Antibody Fv substitutions against small ribosomal subunit protein bS18

Target, small ribosomal subunit protein bS18: MSEEATTSTAPGAPVGNGPARRPFFRRRKVCPFSGAGSPKIDYKDVKLLQRYISERGKIVPSRITAVSQKKQRELAKAIKRARFLALLPYVVK

Starting Fv, with heavy and light chains each numbered sequentially: VH: EVQLVESGGGLVQPGGSLRLSCAASGFTSSIYWSHWVRQAPGKGLEWVASILASESLIYYADSVKGRFTISADTSKNTAYLQMNSLRAEDTAVYYCARQPLGSQKFYWGQGTLVTVSS VL: DIQMTQSPSSLSASVGDRVTITCRASQSIYNSLAWYQQKPGKAPKLLIYSASTLQSGVPSRFSGSRSGTDFTLTISSLQPEDFATYYCQQSFAGTLTFGQGTKVEIK

Computed backbone of the complex, before any changes:
Amino acid sequence: MSEEATTSTAPGAPVGNGPARRPFFRRRKVCPFSGAGSPKIDYKDVKLLQRYISERGKIVPSRITAVSQKKQRELAKAIKRARFLALLPYVVK
Amino acid sequence: EVQLVESGGGLVQPGGSLRLSCAASGFTSSIYWSHWVRQAPGKGLEWVASILASESLIYYADSVKGRFTISADTSKNTAYLQMNSLRAEDTAVYYCARQPLGSQKFYWGQGTLVTVSS
Amino acid sequence: DIQMTQSPSSLSASVGDRVTITCRASQSIYNSLAWYQQKPGKAPKLLIYSASTLQSGVPSRFSGSRSGTDFTLTISSLQPEDFATYYCQQSFAGTLTFGQGTKVEIK
């Protein structure tokens, strides 16, 4: 006789007052450089590094790319090395 | 005063080999890109190969991959282009160019003529 | 590979004319673009590097600009010594690619 008033209203996808339509992807996105099979951060791999610099040549913030803080430091170091070696441009003003 | 001097060009039969040299002087940087660029008679400029010897970075144009080898001897301040299996379409003036580290500008030599003809 | 599409392939102009030559890159190369002048029988001469930086000893009538992947060489008032072939050249990521060239001829 007692009915479950607390029936399983399972949490669905976030509703529209919050972040973008895909907040679970952002929160659940792992760093692209973490885990087995992830690409290595390599200053010689310009195609990889280019994904993480803007049109003006600035390093893209980790909150946009989901890169972990540890890997963001590695990425910044690799980008700076690539700039020094003339593989990537410096920031355009 | 900076200077790049190419040498080693000449007449060679199809299927033959030549080795080009690019001797540099007057540069203050010990780390630099070296490039080879060619120009066939009446045609435009065509990139051939590049090397950054300190980092073992080497790139080739598709038209020369497997036939040409770029190298450098930093102690002699010289870059090389070993050209094998030469074809008539490889006939060109071959220029070397240098881009010192931290620079986007290039320095050019005067070129050496390679003629591949029977 | 990065392709550089240069236009026009040739043009005719008079002394004093404003001349504009364009190159488009097939992908972002940032400001890694140079402009060269070449006269028959001579090595290319650097005019502009880093898209807009004038090489030492090059007259100020030469200028370069960038809008995204579009690059422009401008000669504000053409002089007799400016009749030559002009090339753009990208240098991003250790490879080079040249435009096909623009021959500037006397009208």

All structures and effects on binding described here come from computational prediction, not from laboratory measurement.

1. Light S28I replaces a CDR-L1 serine that only grazes target Q50. Under this substitution, predicted binding to the target is essentially unaffected, and the starting design is retained. The isoleucine lies against target E55, but a hydrocarbon side chain probably gains little beside a charged residue.

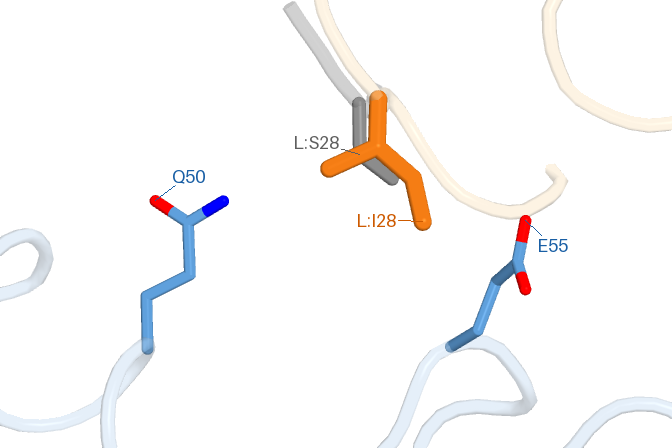
Light S28I near target Q50 and E55, with the old side chain in gray, the new one in orange and target residues in blue. Each close-up shows one of several predicted models, with close polar atoms joined by dashes; the text counts only contacts that most of the models share.

2. Light F92V shrinks a CDR-L3 phenylalanine that rests against target V46, Q50, L88 and P89. The interface is expected to become neither stronger nor weaker, so the starting design stays. Valine only brushes target V46, Q50 and L87, and heavy E55 loses its packing on target Y43 and its backbone hydrogen bond to target K44. The ring appears dispensable despite its broad contact.

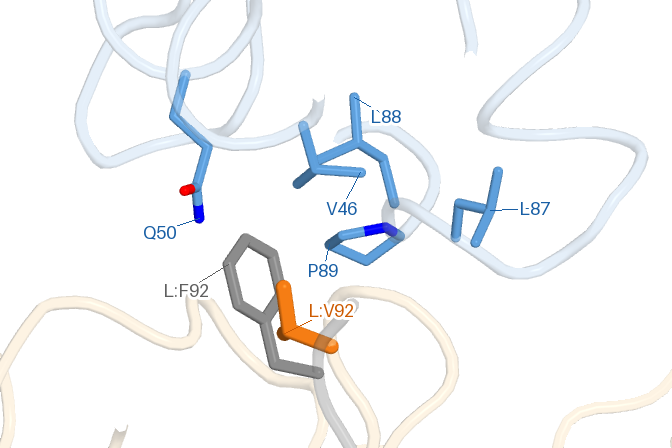
Light F92V with target V46, Q50, L87, L88 and P89.

3. Heavy L52T puts a small polar residue in place of the CDR-H2 leucine that contacts target L85. Per the model, binding moves downward relative to the starting design, and the substitution is dropped. No reliable binding arrangement emerges, so new contacts cannot be assigned. A plausible cause is the loss of hydrophobic contact between the two leucines.

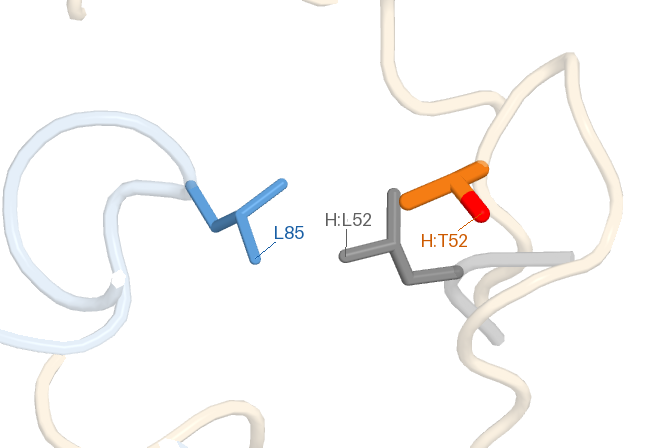
Heavy L52T with target L85.

4. Heavy L101M is combined with light A93G. Heavy L101, in CDR-H3, lies against target F84 and L85, while light A93, in CDR-L3, touches target V46 and shares a backbone hydrogen bond with target L87. The variant's predicted binding is judged better, making it the best design so far, and both substitutions are carried forward. Methionine keeps both hydrophobic partners, and glycine keeps the hydrogen bond without touching target V46. Heavy E55 no longer packs against target Y43. Added flexibility may let either loop fit more closely, but the contacts show no clear gain and neither substitution can be credited alone.

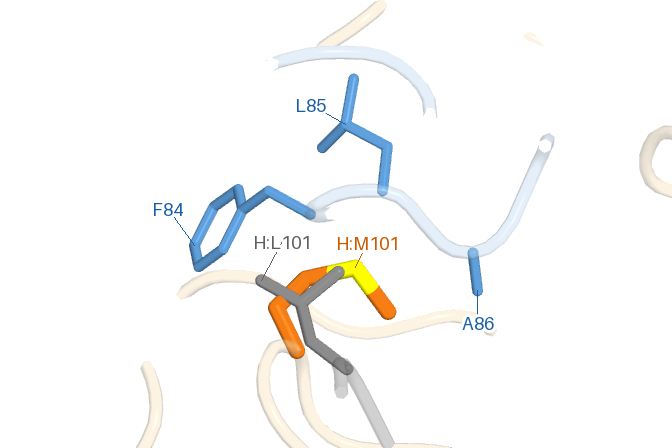
Heavy L101M with target F84, L85 and A86.

5. Light S28R places a positive charge at the CDR-L1 position where serine skims target Q50. Computed against the best design so far, the outcome is flat for binding, and the substitution is not kept. Arginine contacts target E55 and forms a salt bridge with it, while light Y30 gains contact with target G57. As with isoleucine, reaching target E55 from here adds little, perhaps because the contact is exposed to water.

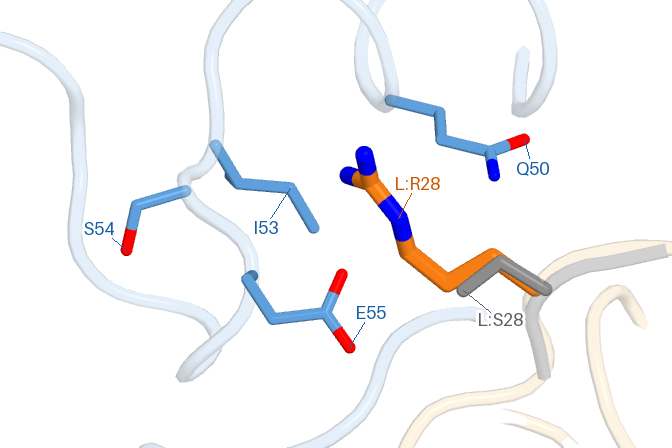
Light S28R with target Q50, I53, S54 and E55.

6. Heavy I31S and light G93V alter a CDR-H1 isoleucine resting on target F84 and the CDR-L3 glycine bonded to the backbone of target L87. Under this pair, predicted binding is worse, and design 4 stands. Serine makes no lasting target contact, and valine touches target V46 but lacks the backbone hydrogen bond. A new backbone bond between heavy G102 and target F84 apparently fails to compensate. Either the lost hydrophobic contact or the lost hydrogen bond could be responsible.

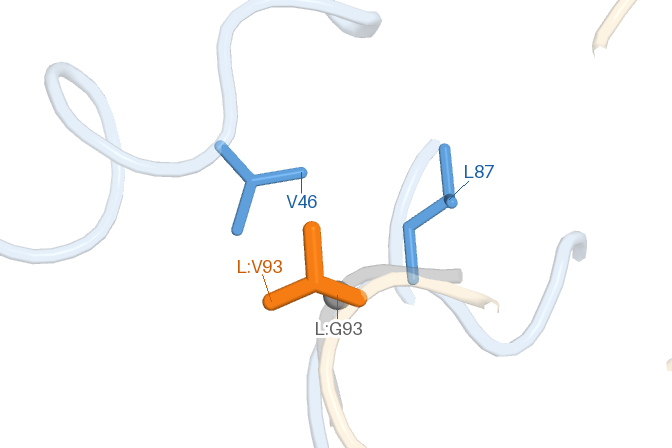
Light G93V with target V46 and L87.

7. Light S91Y and light G94R enlarge two CDR-L3 residues, both in marginal contact with target A86 and the glycine also with target L87. The interface is predicted to become weaker, and neither substitution is kept. Tyrosine still only grazes target A86, arginine brushes target K44, and heavy E55 loses its backbone hydrogen bond to that lysine. Added bulk or repulsion between the two positive charges may contribute, though the effects cannot be separated.

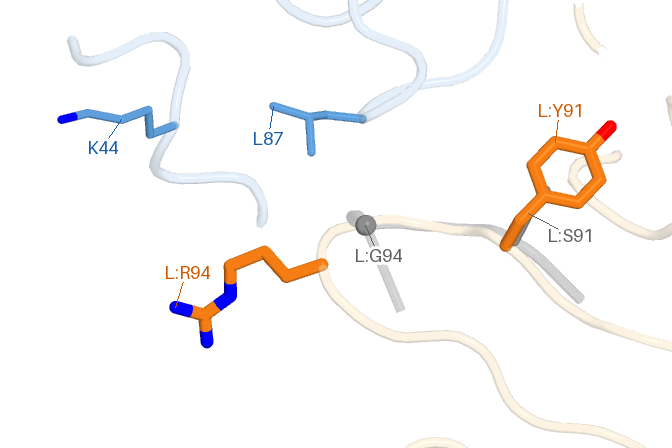
Light G94R and light S91Y with target K44 and L87.

8. Heavy L57I moves the branch point of a CDR-H2 side chain that contacts target K44 and L87. Per the model, binding moves neither up nor down, leaving design 4 in place. Isoleucine keeps the contact with target K44 but not with target L87. A hydrophobic residue of the same size seems adequate here.

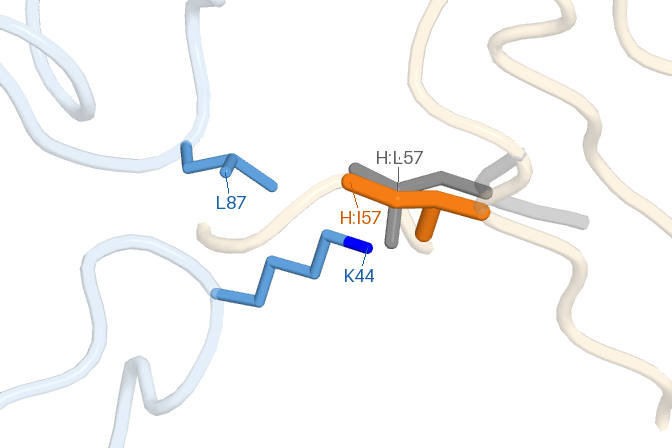
Heavy L57I with target K44 and L87.

9. Heavy Q104E gives a negative charge to a CDR-H3 residue that skims target Y90. The variant's predicted binding is judged equivalent to that of the best design so far, and it is set aside. Glutamate has no persistent target contact, while light Y30 picks up target G57. The position is probably too peripheral for the charge to matter.

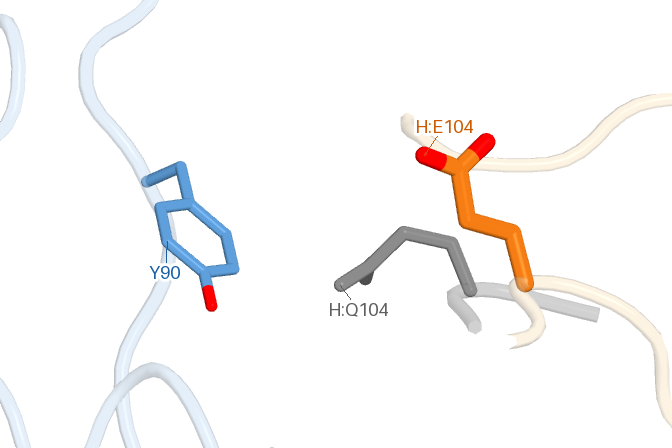
Heavy Q104E with target Y90.

10. Light Y30A is paired with light G94Y. The CDR-L1 tyrosine spans target Q50, I53, E55 and P89, whereas the CDR-L3 glycine only grazes target A86 and L87. The computed outcome is strongly negative for binding, and both substitutions are discarded. The model cannot place the antibody on the target with confidence. Removing a ring with such broad contact is a likely cause, but crowding at light 94 may also contribute, since design 7 likewise enlarges that glycine.

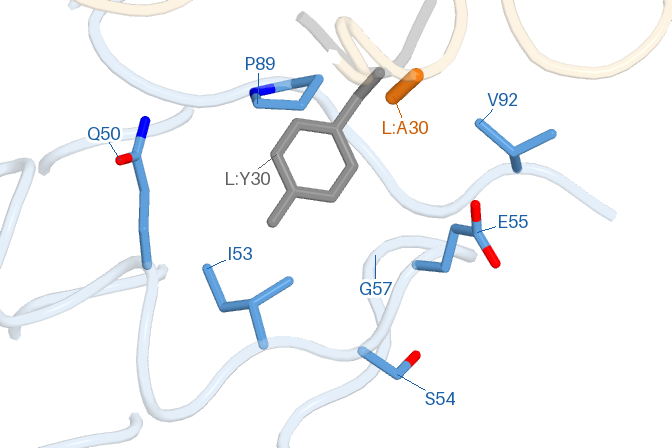
Light Y30A with target Q50, I53, S54, E55, G57, P89 and V92.

11. Light S91K lengthens the CDR-L3 serine that brushes target A86. Under this substitution, predicted binding is about the same, and design 4 remains the best design so far. Lysine donates a hydrogen bond to the backbone of target A86 and light Y30 gains target G57, but heavy E55 loses its backbone bond to target K44. These changes may cancel, or the cost of stripping water from the lysine may offset its new bond.

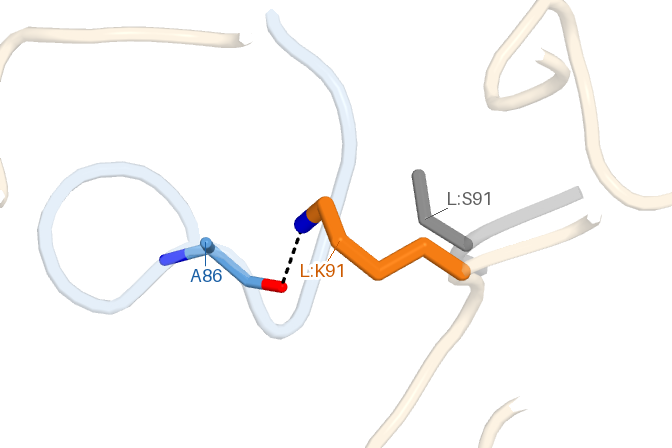
Light S91K with target A86.

12. Heavy L57W introduces a large aromatic residue where the CDR-H2 leucine meets target K44 and L87. The interface is predicted to become much weaker, and the substitution is rejected. Tryptophan keeps both partners and adds target Y43, but heavy W33 loses contact with target L87 and heavy E55 loses its backbone bond to target K44. Given that isoleucine is tolerated, the indole ring is probably too large and displaces neighboring contacts.

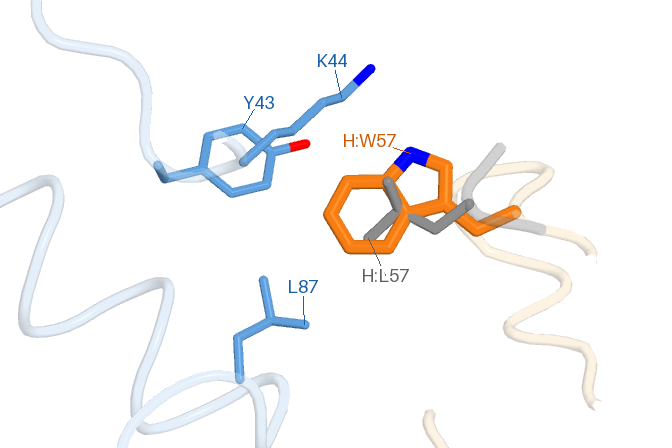
Heavy L57W with target Y43, K44 and L87.

13. Heavy P100E is combined with light F92L. The CDR-H3 proline has no persistent target contact, and the CDR-L3 phenylalanine covers target V46, Q50, L88 and P89. Per the model, binding moves upward, so this becomes the best design so far and both substitutions are carried forward. Glutamate also stays clear of the target, and leucine packs only against target L88. Light framework residue R66 gains a hydrogen bond to the backbone of target E55, while heavy E55 loses its backbone bond to target K44. These contacts do not readily explain the gain. Replacing proline may relax CDR-H3, or leucine may fit better than the ring, but neither is tested alone.

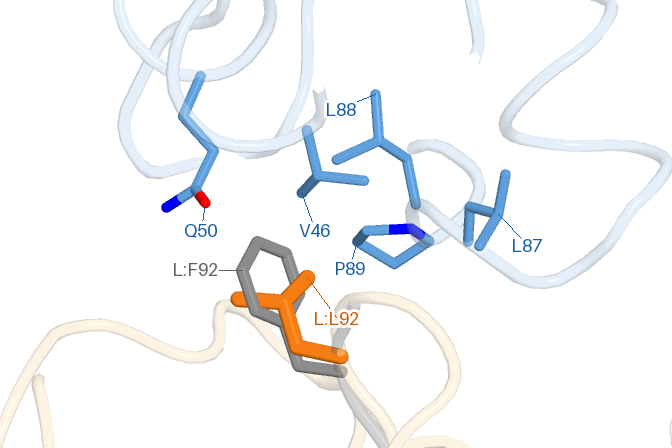
Light F92L with target V46, Q50, L87, L88 and P89.

14. Heavy L52A trims the CDR-H2 leucine lying against target L85 to a methyl group. The variant's predicted binding is judged worse than that of design 13, and it is dropped. Alanine makes no lasting target contact, and heavy L57 loses target L87. Target E55 gains a hydrogen bond from light S28 and a salt bridge from light R66, apparently without making up the loss. Together with the threonine result, this suggests that heavy 52 needs a hydrophobic side chain long enough to reach target L85.

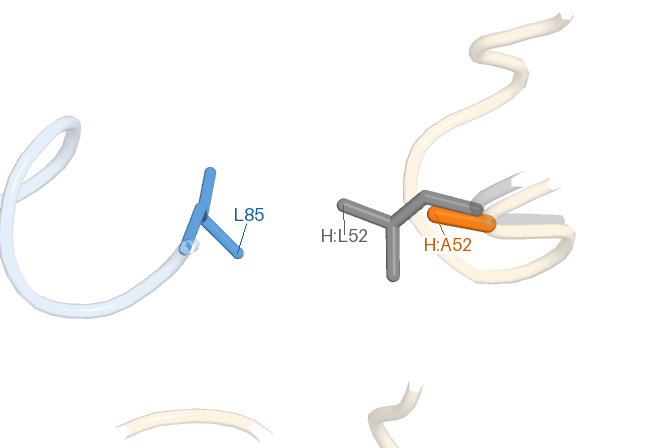
Heavy L52A with target L85.

15. Heavy W33M is paired with heavy M101Y. The CDR-H1 tryptophan hydrogen-bonds to the backbone of target L85 and rests on target L87, while the CDR-H3 methionine contacts target F84, L85 and A86. Computed against the best design so far, the outcome is sharply negative for binding, and neither substitution is kept. Heavy M33 cannot donate the hydrogen bond and only skims target L87, and heavy Y101 retains only target F84. Light R66 gains a salt bridge with target E55. Both substitutions loosen the hold on the same hydrophobic stretch, which probably explains the decline, though their shares are unknown.

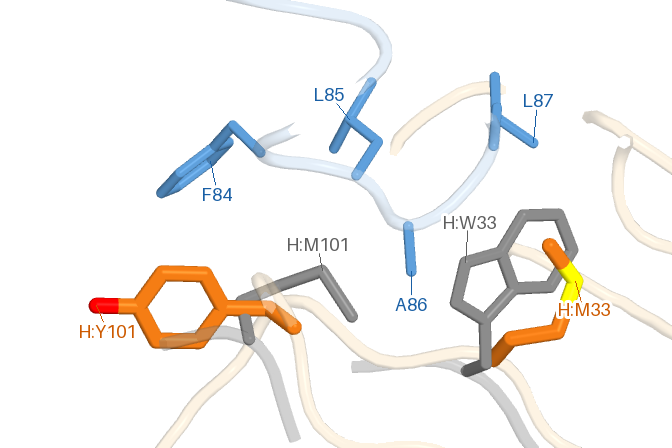
Heavy M101Y and heavy W33M with target F84, L85, A86 and L87.

16. Light Y30H changes the CDR-L1 ring that covers target Q50, I53, E55 and P89. Under this substitution, predicted binding is essentially unchanged, and design 13 is retained. Histidine packs against target Q50, I53 and P89 and forms hydrogen bonds with target Q50 and the backbone of target S54 and E55. Light S28 and L92 also engage target Q50, and light R66 forms a salt bridge with target E55. A smaller polar ring seems able to stand in for tyrosine, with its hydrogen bonds perhaps merely replacing bonds to water.

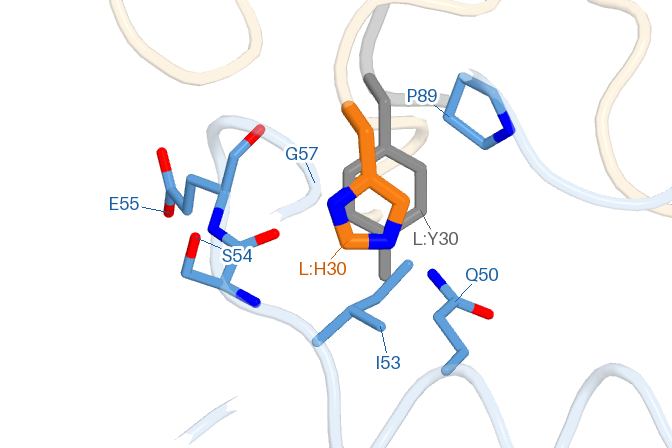
Light Y30H with target Q50, I53, S54, E55, G57 and P89.

17. Heavy Q104N shortens a CDR-H3 glutamine that, in the best design so far, brushes target R83, A86 and Y90. The interface is expected to become neither stronger nor weaker, and the substitution is not adopted. Asparagine grazes only target A86, and light R66 loses its hydrogen bond to the backbone of target E55. As with glutamate, the result suggests that this position contributes little.

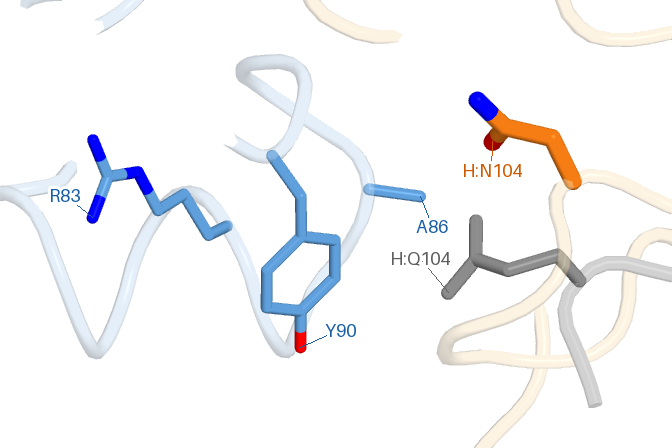
Heavy Q104N with target R83, A86 and Y90.

18. Light S32M replaces a CDR-L1 serine that makes only glancing contact with target P89. Per the model, binding moves upward relative to design 13, and the substitution is kept. Methionine packs against target L87, L88 and P89, and light Y30 gains a hydrogen bond to target Q50. Light L92 gives up target L88, and light R66 loses its bond to the backbone of target E55. The long, flexible side chain probably fills space over a hydrophobic loop that serine leaves uncovered.

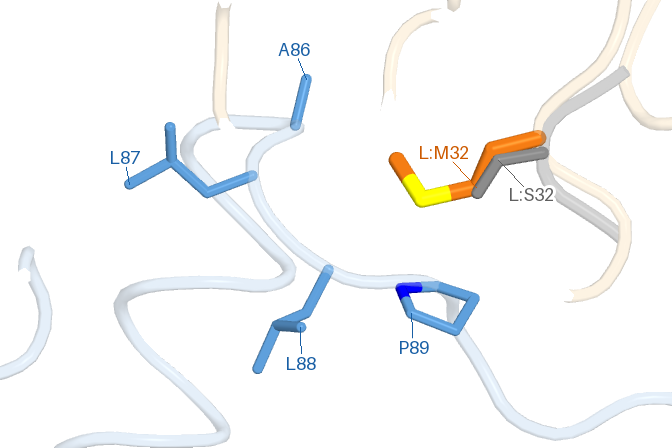
Light S32M with target A86, L87, L88 and P89.

Design 18 is the best overall, carrying heavy P100E and L101M and light S32M, F92L and A93G. It is predicted to bind far better than the starting design, and its interface is modelled with confidence.

Final sequence: VH: EVQLVESGGGLVQPGGSLRLSCAASGFTSSIYWSHWVRQAPGKGLEWVASILASESLIYYADSVKGRFTISADTSKNTAYLQMNSLRAEDTAVYYCARQEMGSQKFYWGQGTLVTVSS VL: DIQMTQSPSSLSASVGDRVTITCRASQSIYNMLAWYQQKPGKAPKLLIYSASTLQSGVPSRFSGSRSGTDFTLTISSLQPEDFATYYCQQSLGGTLTFGQGTKVEIK

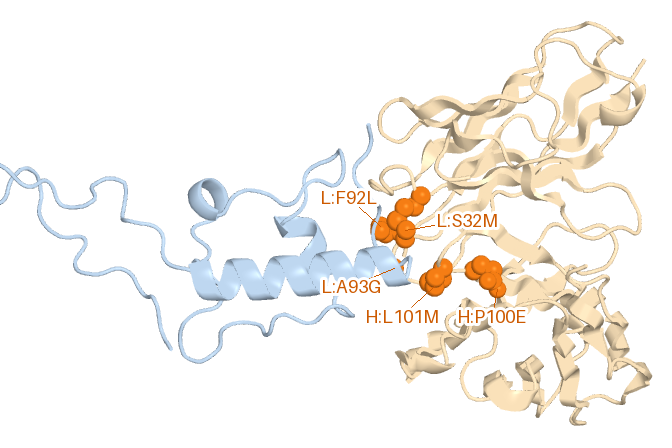
The whole final complex, with the target in pale blue, the binder in pale orange and side chains that differ from the start as orange spheres.

The predictions favor a binder that covers the hydrophobic stretch from target F84 to P89 and hydrogen-bonds to its backbone. On the heavy chain, this means isoleucine at 31 against target F84, tryptophan at 33 bonded to the backbone of target L85, leucine at 52 against target L85, leucine or isoleucine at 57 beside target K44, and methionine at 101 across target F84 to A86. On the light chain, it means methionine at 32 over target L87 to P89, glycine at 93 bonded to the backbone of target L87, and a tyrosine or histidine ring at 30 against target Q50, I53 and P89. Polar contacts flank this core: heavy E55 pairs with target Y43 and R81, and light R66 with target E55.

The predictions disfavor small residues at heavy 52 and tryptophan at heavy 57. On the weaker evidence of paired substitutions, they also disfavor removing the rings at heavy 33 and light 30, serine at heavy 31, tyrosine at heavy 101, valine at light 93 and bulky residues at light 94. Light 92 does not need an aromatic ring, and added charges or hydrogen bonds at light 28, light 91 and heavy 104 bring no predicted gain.